# Side-chain swaps in a minibinder against PTS sugar transporter subunit IIA

The target was a bacterial PTS sugar transporter subunit IIA.

Target sequence: MNISTLLNERLILPNLTATTKQHVMEEVVKHLAEVQTGINAQELLKALLEREKLGSTGIGNGIAIPHGKLAGLSDIILVFARSTGGVPFEAIDGKPIHLIFLLVAPASSTGGHLKALARLSRLLKNDEFRHALLSAPTAADIMKTIAGEDSRIAV

Starting binder: DESDERIIRIFKRLLRSAAQDNDTSMFRRILREAQREQRNFENEDDRIELRILIIVLRDALEEA

Co-folded model of the target and the binder:
């Protein structure tokens, strides 16, 4: 599965303004509901926060992968967001997060997001890729960076 | 480093076997061991992989 087929520039937020874990998720969800039809923002936020209660998706190294299921979807949705200043996210290494990969899976799918998480793991192992995402100046450059790394890694 | 990668491969093999057998108690055991091991990992990139594996395990247990 190629992650870059799930993204476009409208699904990239290069300059988050929120400064708390909850506000970051609210900001990303609000944006998604504005650019994507059929998104119930309150339902999505609830699903994301409920998933975080199982254990933070702040996996360290400035990365979070918040995710949840939403009724009425037919396909997985990916949103990338960046905070230059960093946001506390209860990450396992105790450090703020800067790179956020938000996944929304159809509620009807069993484990549908697991393939996307596995692919993200392969991209995020690359330190140069992580640094390129931090330094990219625009959503267009971020999209190029993700697409380039995704095509570099074999299926 | 190389031992961290071998540990991740072992967890992935155990996970595949437990998934084939629908062995929820094995999933919990793998999760507990993976959580313990992540603090001992020296390689940053391997820690990312292990932490995503932990997320996958928790999600699978929630659906089971």
């Amino acid at each position: 599965m190629n992650i870059s087929t799930l993204l476009n520039e409208r699904l990239i937020l290069p300059n988050l303004t929120a400064t708390t874990k909850q506000h970051v998720m609210e900001e990303v969800v609000k944006h998604l509901a504005e650019v994507q039809t059929g998104i119930n923002a309150q339902e999505l936020l609830k699903a994301l926060l409920e998933r975080e209660k199982l254990g933070s998706t702040g996996i360290g190294n400035g990365i979070a992968i918040p995710h949840g299921k939403l009724a009425g979807l037919s396909d997985i949705i990916l949103v990338f967001a960046r905070s230059t200043g960093g946001v506390p996210f209860e990450a396992i290494d105790g450090k703020p997060i800067h790179l956020i990969f938000l996944l929304v899976a159809p509620a009807s799918s069993t484990g549908g997001h697991l393939k996307a998480l596995a692919r993200l793991s392969r991209l995020l192992k690359n330190d140069e890729f992580r640094h390129a995402l931090l330094s990219a100046p625009t959503a267009a450059d971020i999209m190029k960076t993700i697409a380039g790394e995704d095509s570099r890694i074999a299926v | 480093d190389e031992s961290d990668e071998r540990i991740i491969r072992i967890f992935k093999r155990l996970l595949r076997s437990a998934a084939q057998d629908n062995d929820t108690s094995m999933f919990r055991r793998i999760l507990r061991e993976a959580q313990r091991e992540q603090r001992n990992f020296e390689n940053e990139d391997d820690r990312i992989e292990l932490r995503i594996l932990i997320i996958v395990l928790r999600d699978a247990l929630e659906e089971a």

All structures and binding outcomes described here were predicted computationally rather than measured.

## 1. Design E49D

The E49D swap was predicted to reduce affinity for the target. Glu49, in the binder's third helix, had formed a salt bridge with target Lys125. The shorter aspartate kept that bridge, packed against the lysine and added a hydrogen bond to target Ser121, so the contacts did not explain the decline. The starting binder remained the running best.

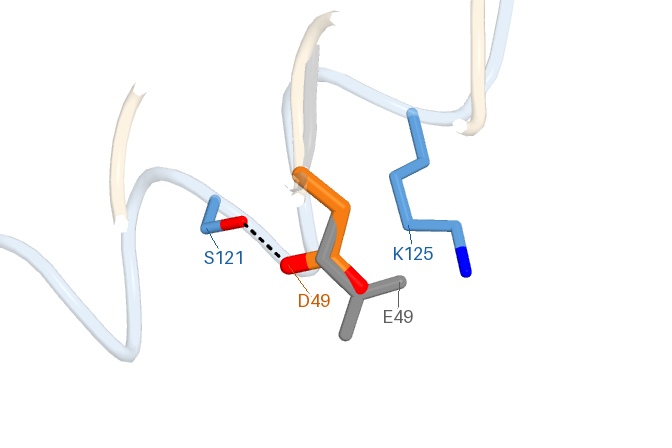
E49D beside target Ser121 and Lys125, with the old side chain gray, the new one orange and the target's residues blue. Each close-up shows one of several predicted models, with close polar atoms joined by dashes; the discussion ignores those that don't recur across predictions.

## 2. Design I52Y, E63F

Given I52Y and E63F, the variant was expected to fall far short of the running best. Both positions lay in the third helix. Binder Ile52 had rested against target Ile59, Ile65, Leu117 and Ser121, while binder Glu63 had made a salt bridge with target Lys69 and a hydrogen bond to the backbone of target Gly111. The variant could not be placed reliably on the target. Crowding at 52 or lost polar contacts at 63 could have been responsible, and neither swap was kept.

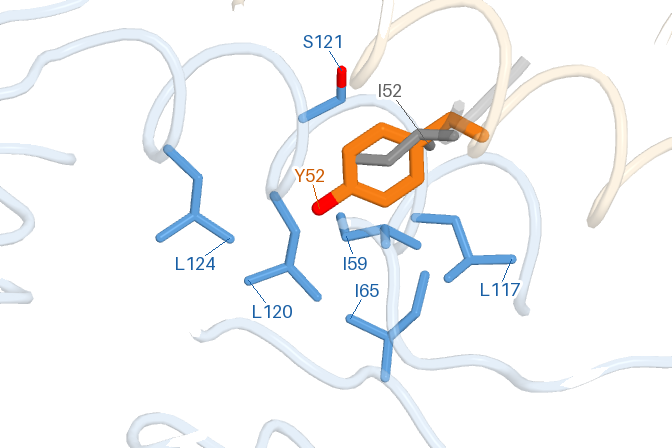
I52Y with target Ile59, Ile65, Leu117 and Ser121.

## 3. Design D46K, V56K

With D46K and V56K, the predicted association with the target deteriorated. In the third helix, Asp46 had only grazed target Lys125, whereas Val56 had packed against target Leu114 and Leu117. No dependable bound structure emerged. A charge beside two leucines was a plausible cause, though repulsion between binder Lys46 and target Lys125 could also have contributed. Both swaps were dropped.

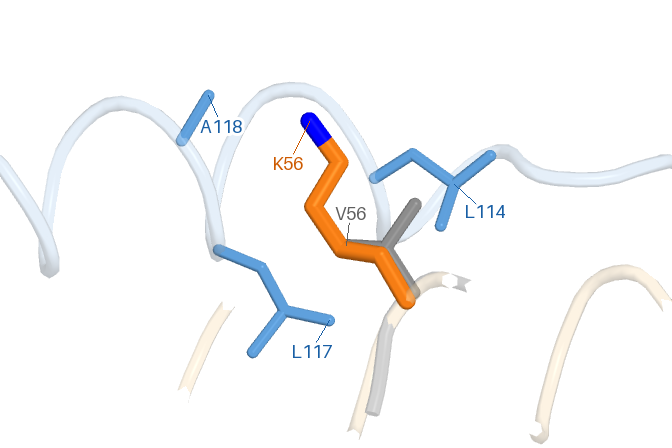
V56K with target Leu114, Leu117 and Ala118.

## 4. Design I52Y

The I52Y swap alone sharply reduced predicted affinity, again leaving the binding position uncertain. It was therefore sufficient for a large loss without E63F. The mostly nonpolar site lined by target Ile59, Ile65 and Leu117 probably could not accommodate a large ring bearing a hydroxyl. Binder Ile52 was retained.

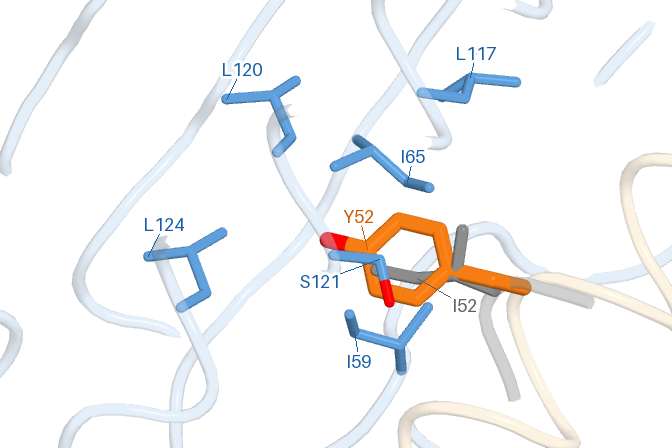
I52Y among target Ile59, Ile65, Leu117, Leu120, Ser121 and Leu124.

## 5. Design D4E, Q38N

Given D4E and Q38N, the variant was expected to surpass the running best. Position 4, in the first helix, made no lasting target contact in either form, and position 38, in the second, only brushed target Ile92 before and after. Elsewhere, binder Ile48 gained packing against target Ile63, and binder Glu49 against target Lys125. Any benefit was presumably indirect and could not be assigned to either swap. This design became the running best.

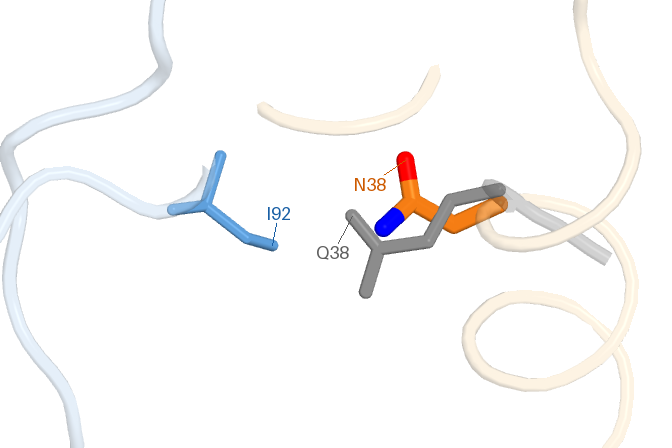
Q38N near target Ile92.

## 6. Design D45Y

With D45Y, association with the target was modelled to weaken. Asp45, early in the third helix, had packed against target Lys125 and formed a salt bridge with target Arg130, although it lay near the like charge of target Asp127. Tyrosine made no consistent contact with the target. A bulky ring may have fitted poorly beside this charged patch, and the swap was dropped.

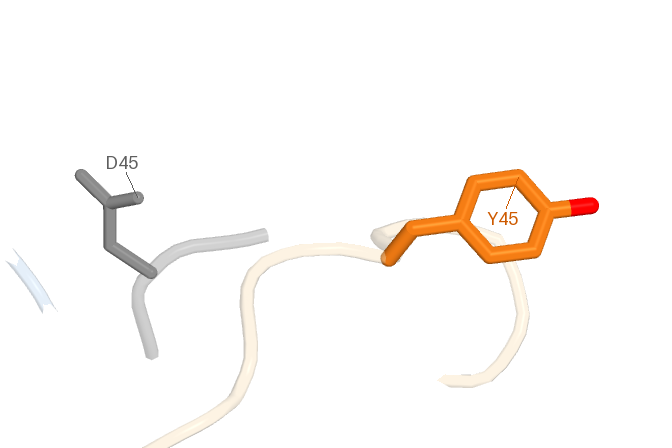
D45Y with the old binder laid onto the new pose and no target residue close enough to be drawn.

## 7. Design R51L, D59N

The R51L and D59N swaps greatly reduced predicted affinity. Both lay in the third helix. Binder Arg51 had hydrogen-bonded to the backbone of target Ile59 and packed against that residue and target Ile92. Binder Asp59 had formed a salt bridge with the target's own Arg51 and hydrogen bonds with target His67 and His113. Leucine offers no side-chain hydrogen bond and asparagine no charge, so either loss might explain why no reliable complex was obtained. Neither swap was kept.

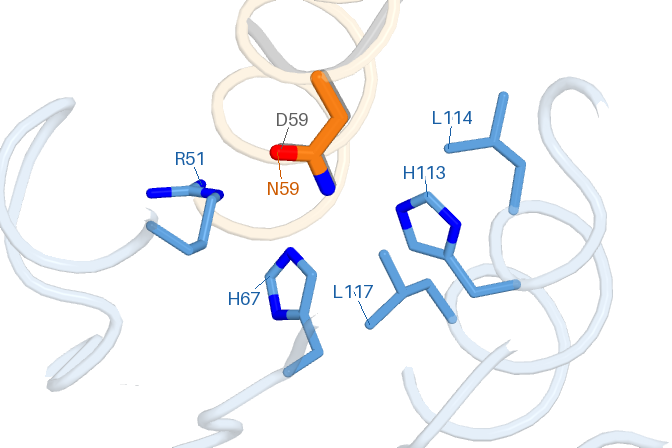
D59N with target Arg51, His67 and His113, the variant laid onto the earlier design's pose.

## 8. Design I55L, E62D

Given I55L and E62D, the variant was expected to roughly equal the running best. In the third helix, Leu55 kept isoleucine's packing against target Thr57 and Ile65 and added target Ile59. Binder Asp62 rested on target Leu54, which glutamate had only skimmed. Binder Arg51 gained a hydrogen bond to target Asn61, while binder Glu63 lost its packing against target Thr110. These conservative swaps brought no clear net benefit and were not carried forward.

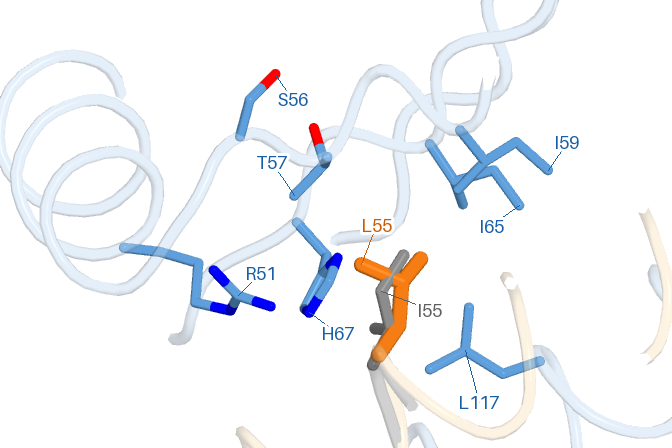
I55L with target Thr57, Ile59 and Ile65.

## 9. Design E49H

With E49H, the computed association deteriorated severely, and the binder's placement became uncertain. Binder Glu49 had both packed against target Lys125 and paired with its charge, a pairing histidine cannot reproduce. Since aspartate had also fared worse, the position appeared to need glutamate's length as well as its charge. Glu49 stayed.

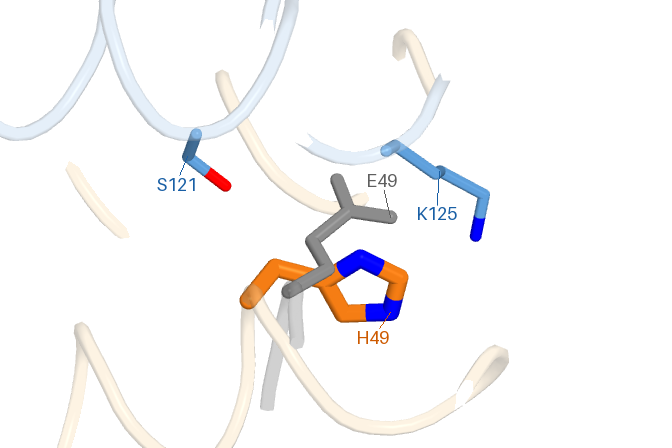
E49H with target Ser121 and Lys125.

## 10. Design D59L

The D59L swap was predicted to cause a large drop in affinity and gave no trustworthy bound structure. Leucine could replace neither binder Asp59's salt bridge with target Arg51 nor its hydrogen bonds to target His67 and His113. This isolated swap suggested that the polar cluster was central to recognition, and Asp59 was retained.

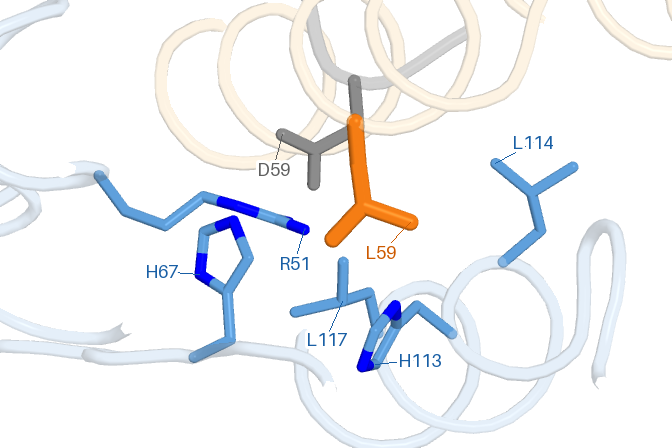
D59L with target Arg51, His67 and His113.

## 11. Design D45F, V56L

Given D45F and V56L, the variant was expected to bind far less well than the running best. Phenylalanine again put a ring where binder Asp45 had met target Lys125 and Arg130, and leucine added bulk where binder Val56 had met target Leu114 and Leu117. With no reliable complex to inspect, their effects could not be separated. Both were discarded.

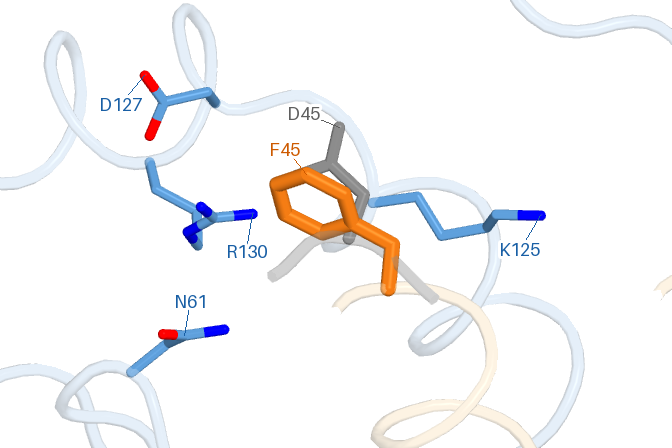
D45F with target Asn61, Lys125, Asp127 and Arg130.

## 12. Design D59Q, E62L

With D59Q and E62L, predicted association worsened greatly, and no binding position could be established. Binder Glu62 had made only marginal contact with target Leu54, making D59Q the likelier cause, though it was not tested alone. Glutamine can hydrogen-bond but, like asparagine and leucine, lacks the charge to pair with target Arg51. The running best was unchanged.

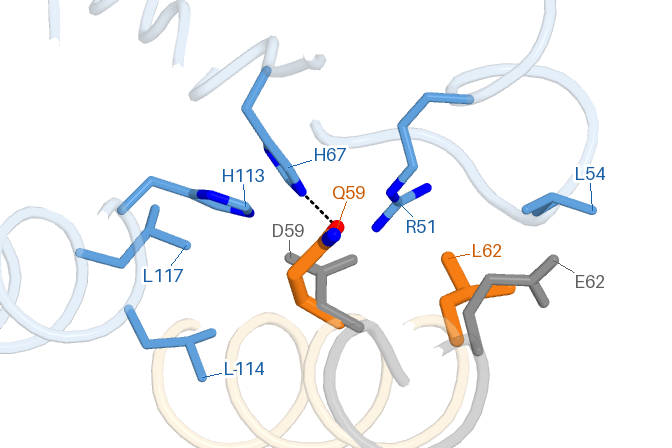
D59Q and E62L with target Arg51, Leu54, His67 and His113.

## 13. Design R51K, I55L

The R51K and I55L swaps lowered predicted affinity by a wide margin. Binder Lys51 kept the hydrogen bond and packing with target Ile59 but lost target Ile92, while binder Leu55 added packing against target Ile59. Binder Ile48, Glu49 and Glu63 lost packing against target Ile63, Lys125 and Thr110, respectively. Because I55L had been tolerated alongside E62D, the loss of arginine's broad, flat end group was the likelier cause. Neither swap was kept.

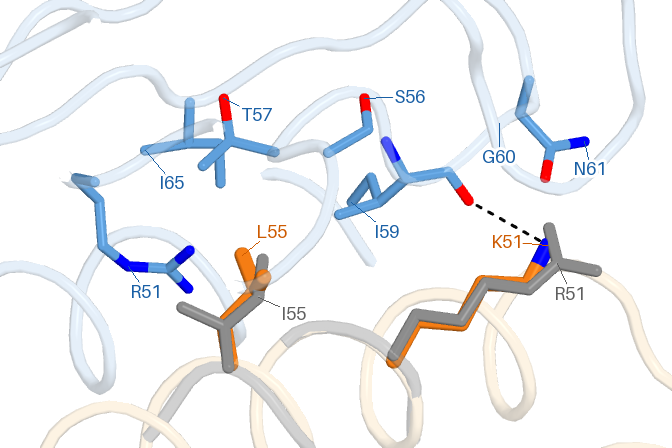
I55L and R51K with target Thr57, Ile59, Asn61 and Ile65.

## 14. Design E44D, D45G

Given E44D and D45G, the variant was expected to outperform the running best. Asp44, in the third helix, kept glutamate's hydrogen bond and packing with target Asn61, while Gly45 made only faint contacts. Both positions lost their salt bridges with target Arg130, but neither now held a negative charge close to target Asp127. Binder Glu49 also lost packing against target Lys125, and binder Ile55 against target Ile65. Relief of repulsion may have outweighed these losses, although neither swap was isolated. This design became the running best.

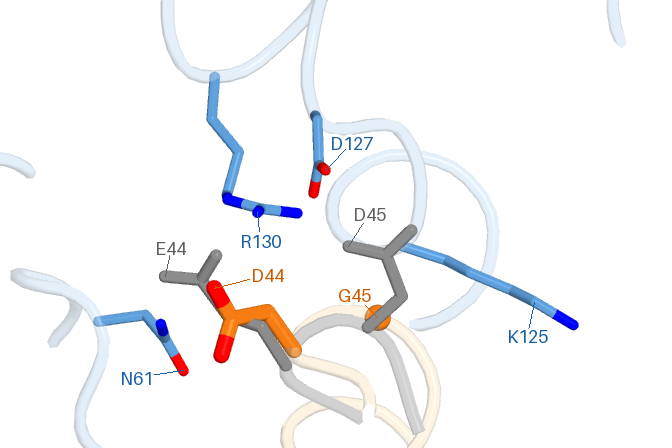
E44D and D45G with target Asn61, Lys125, Asp127 and Arg130.

## 15. Design F11K, I55L

With F11K and I55L, the modelled association deteriorated sharply. Position 11, in the first helix, had no persistent target contact in either form, and binder Leu55 met target Thr57 and Ile59 just as isoleucine had. The contacts thus offered no explanation. Replacing phenylalanine with a charged residue may have disturbed the binder's own core, and both swaps were dropped.

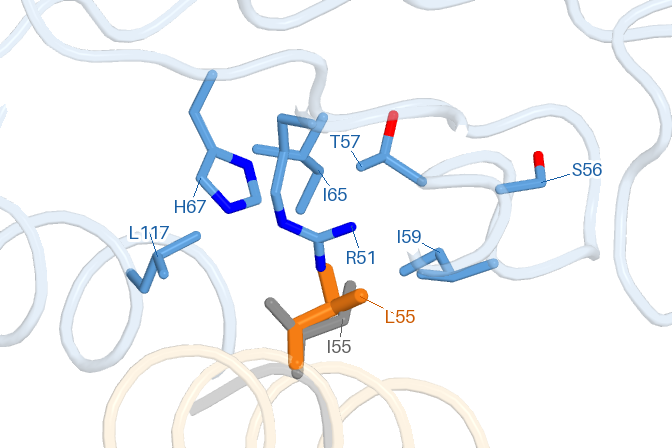
I55L with target Thr57, Ile59, Ile65 and His67.

## 16. Design A60L

The A60L swap was predicted to enhance affinity. Ala60, late in the third helix, had made no regular target contact, whereas leucine reached target Leu114. The longer side chain probably extended the nonpolar patch formed by binder Val56. The swap was kept.

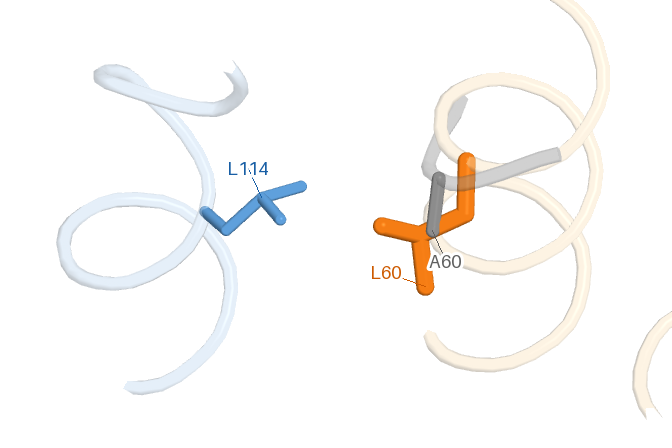
A60L with target Leu114.

## Final design and interface requirements

The best design overall carried D4E, Q38N, E44D, D45G and A60L. It was predicted to bind far better than the starting binder, with a confidently modelled interface.

Final binder: DESEERIIRIFKRLLRSAAQDNDTSMFRRILREAQRENRNFENDGDRIELRILIIVLRDLLEEA

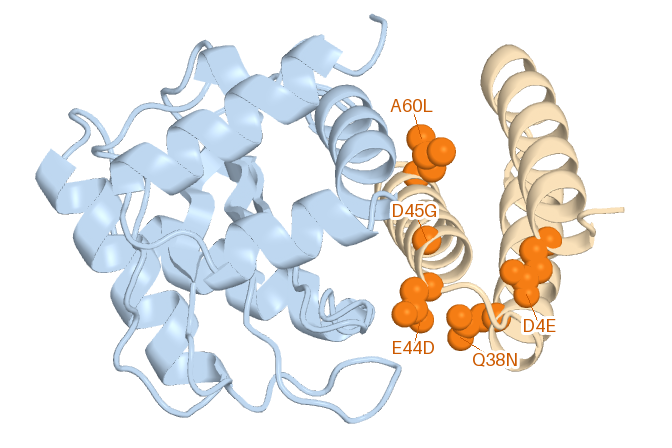
The whole final complex, with the target pale blue, the binder pale orange and side chains that differ from the start as orange spheres.

The predictions favored an interface carried by the binder's third helix, with an aliphatic face of Ile48, Ile52, Ile55, Val56 and Leu60 against target Ile59, Ile63, Ile65, Leu114, Leu117 and Leu124. Around that face, they favored binder Asp59 for target Arg51, His67 and His113, binder Glu49 for target Lys125, and binder Arg51 for target Ile59 and Ile92. Binder Glu63 retained its pairing with target Lys69 but was never tested alone. Near target Asp127, the small pair Asp44 and Gly45 was preferred.

The predictions argued against tyrosine at binder positions 45 and 52, leucine at 59, and aspartate or histidine at 49. Less directly, from paired swaps, they disfavored neutral amides at 59, replacing Arg51, lysine or leucine at 56, and a charge at 11.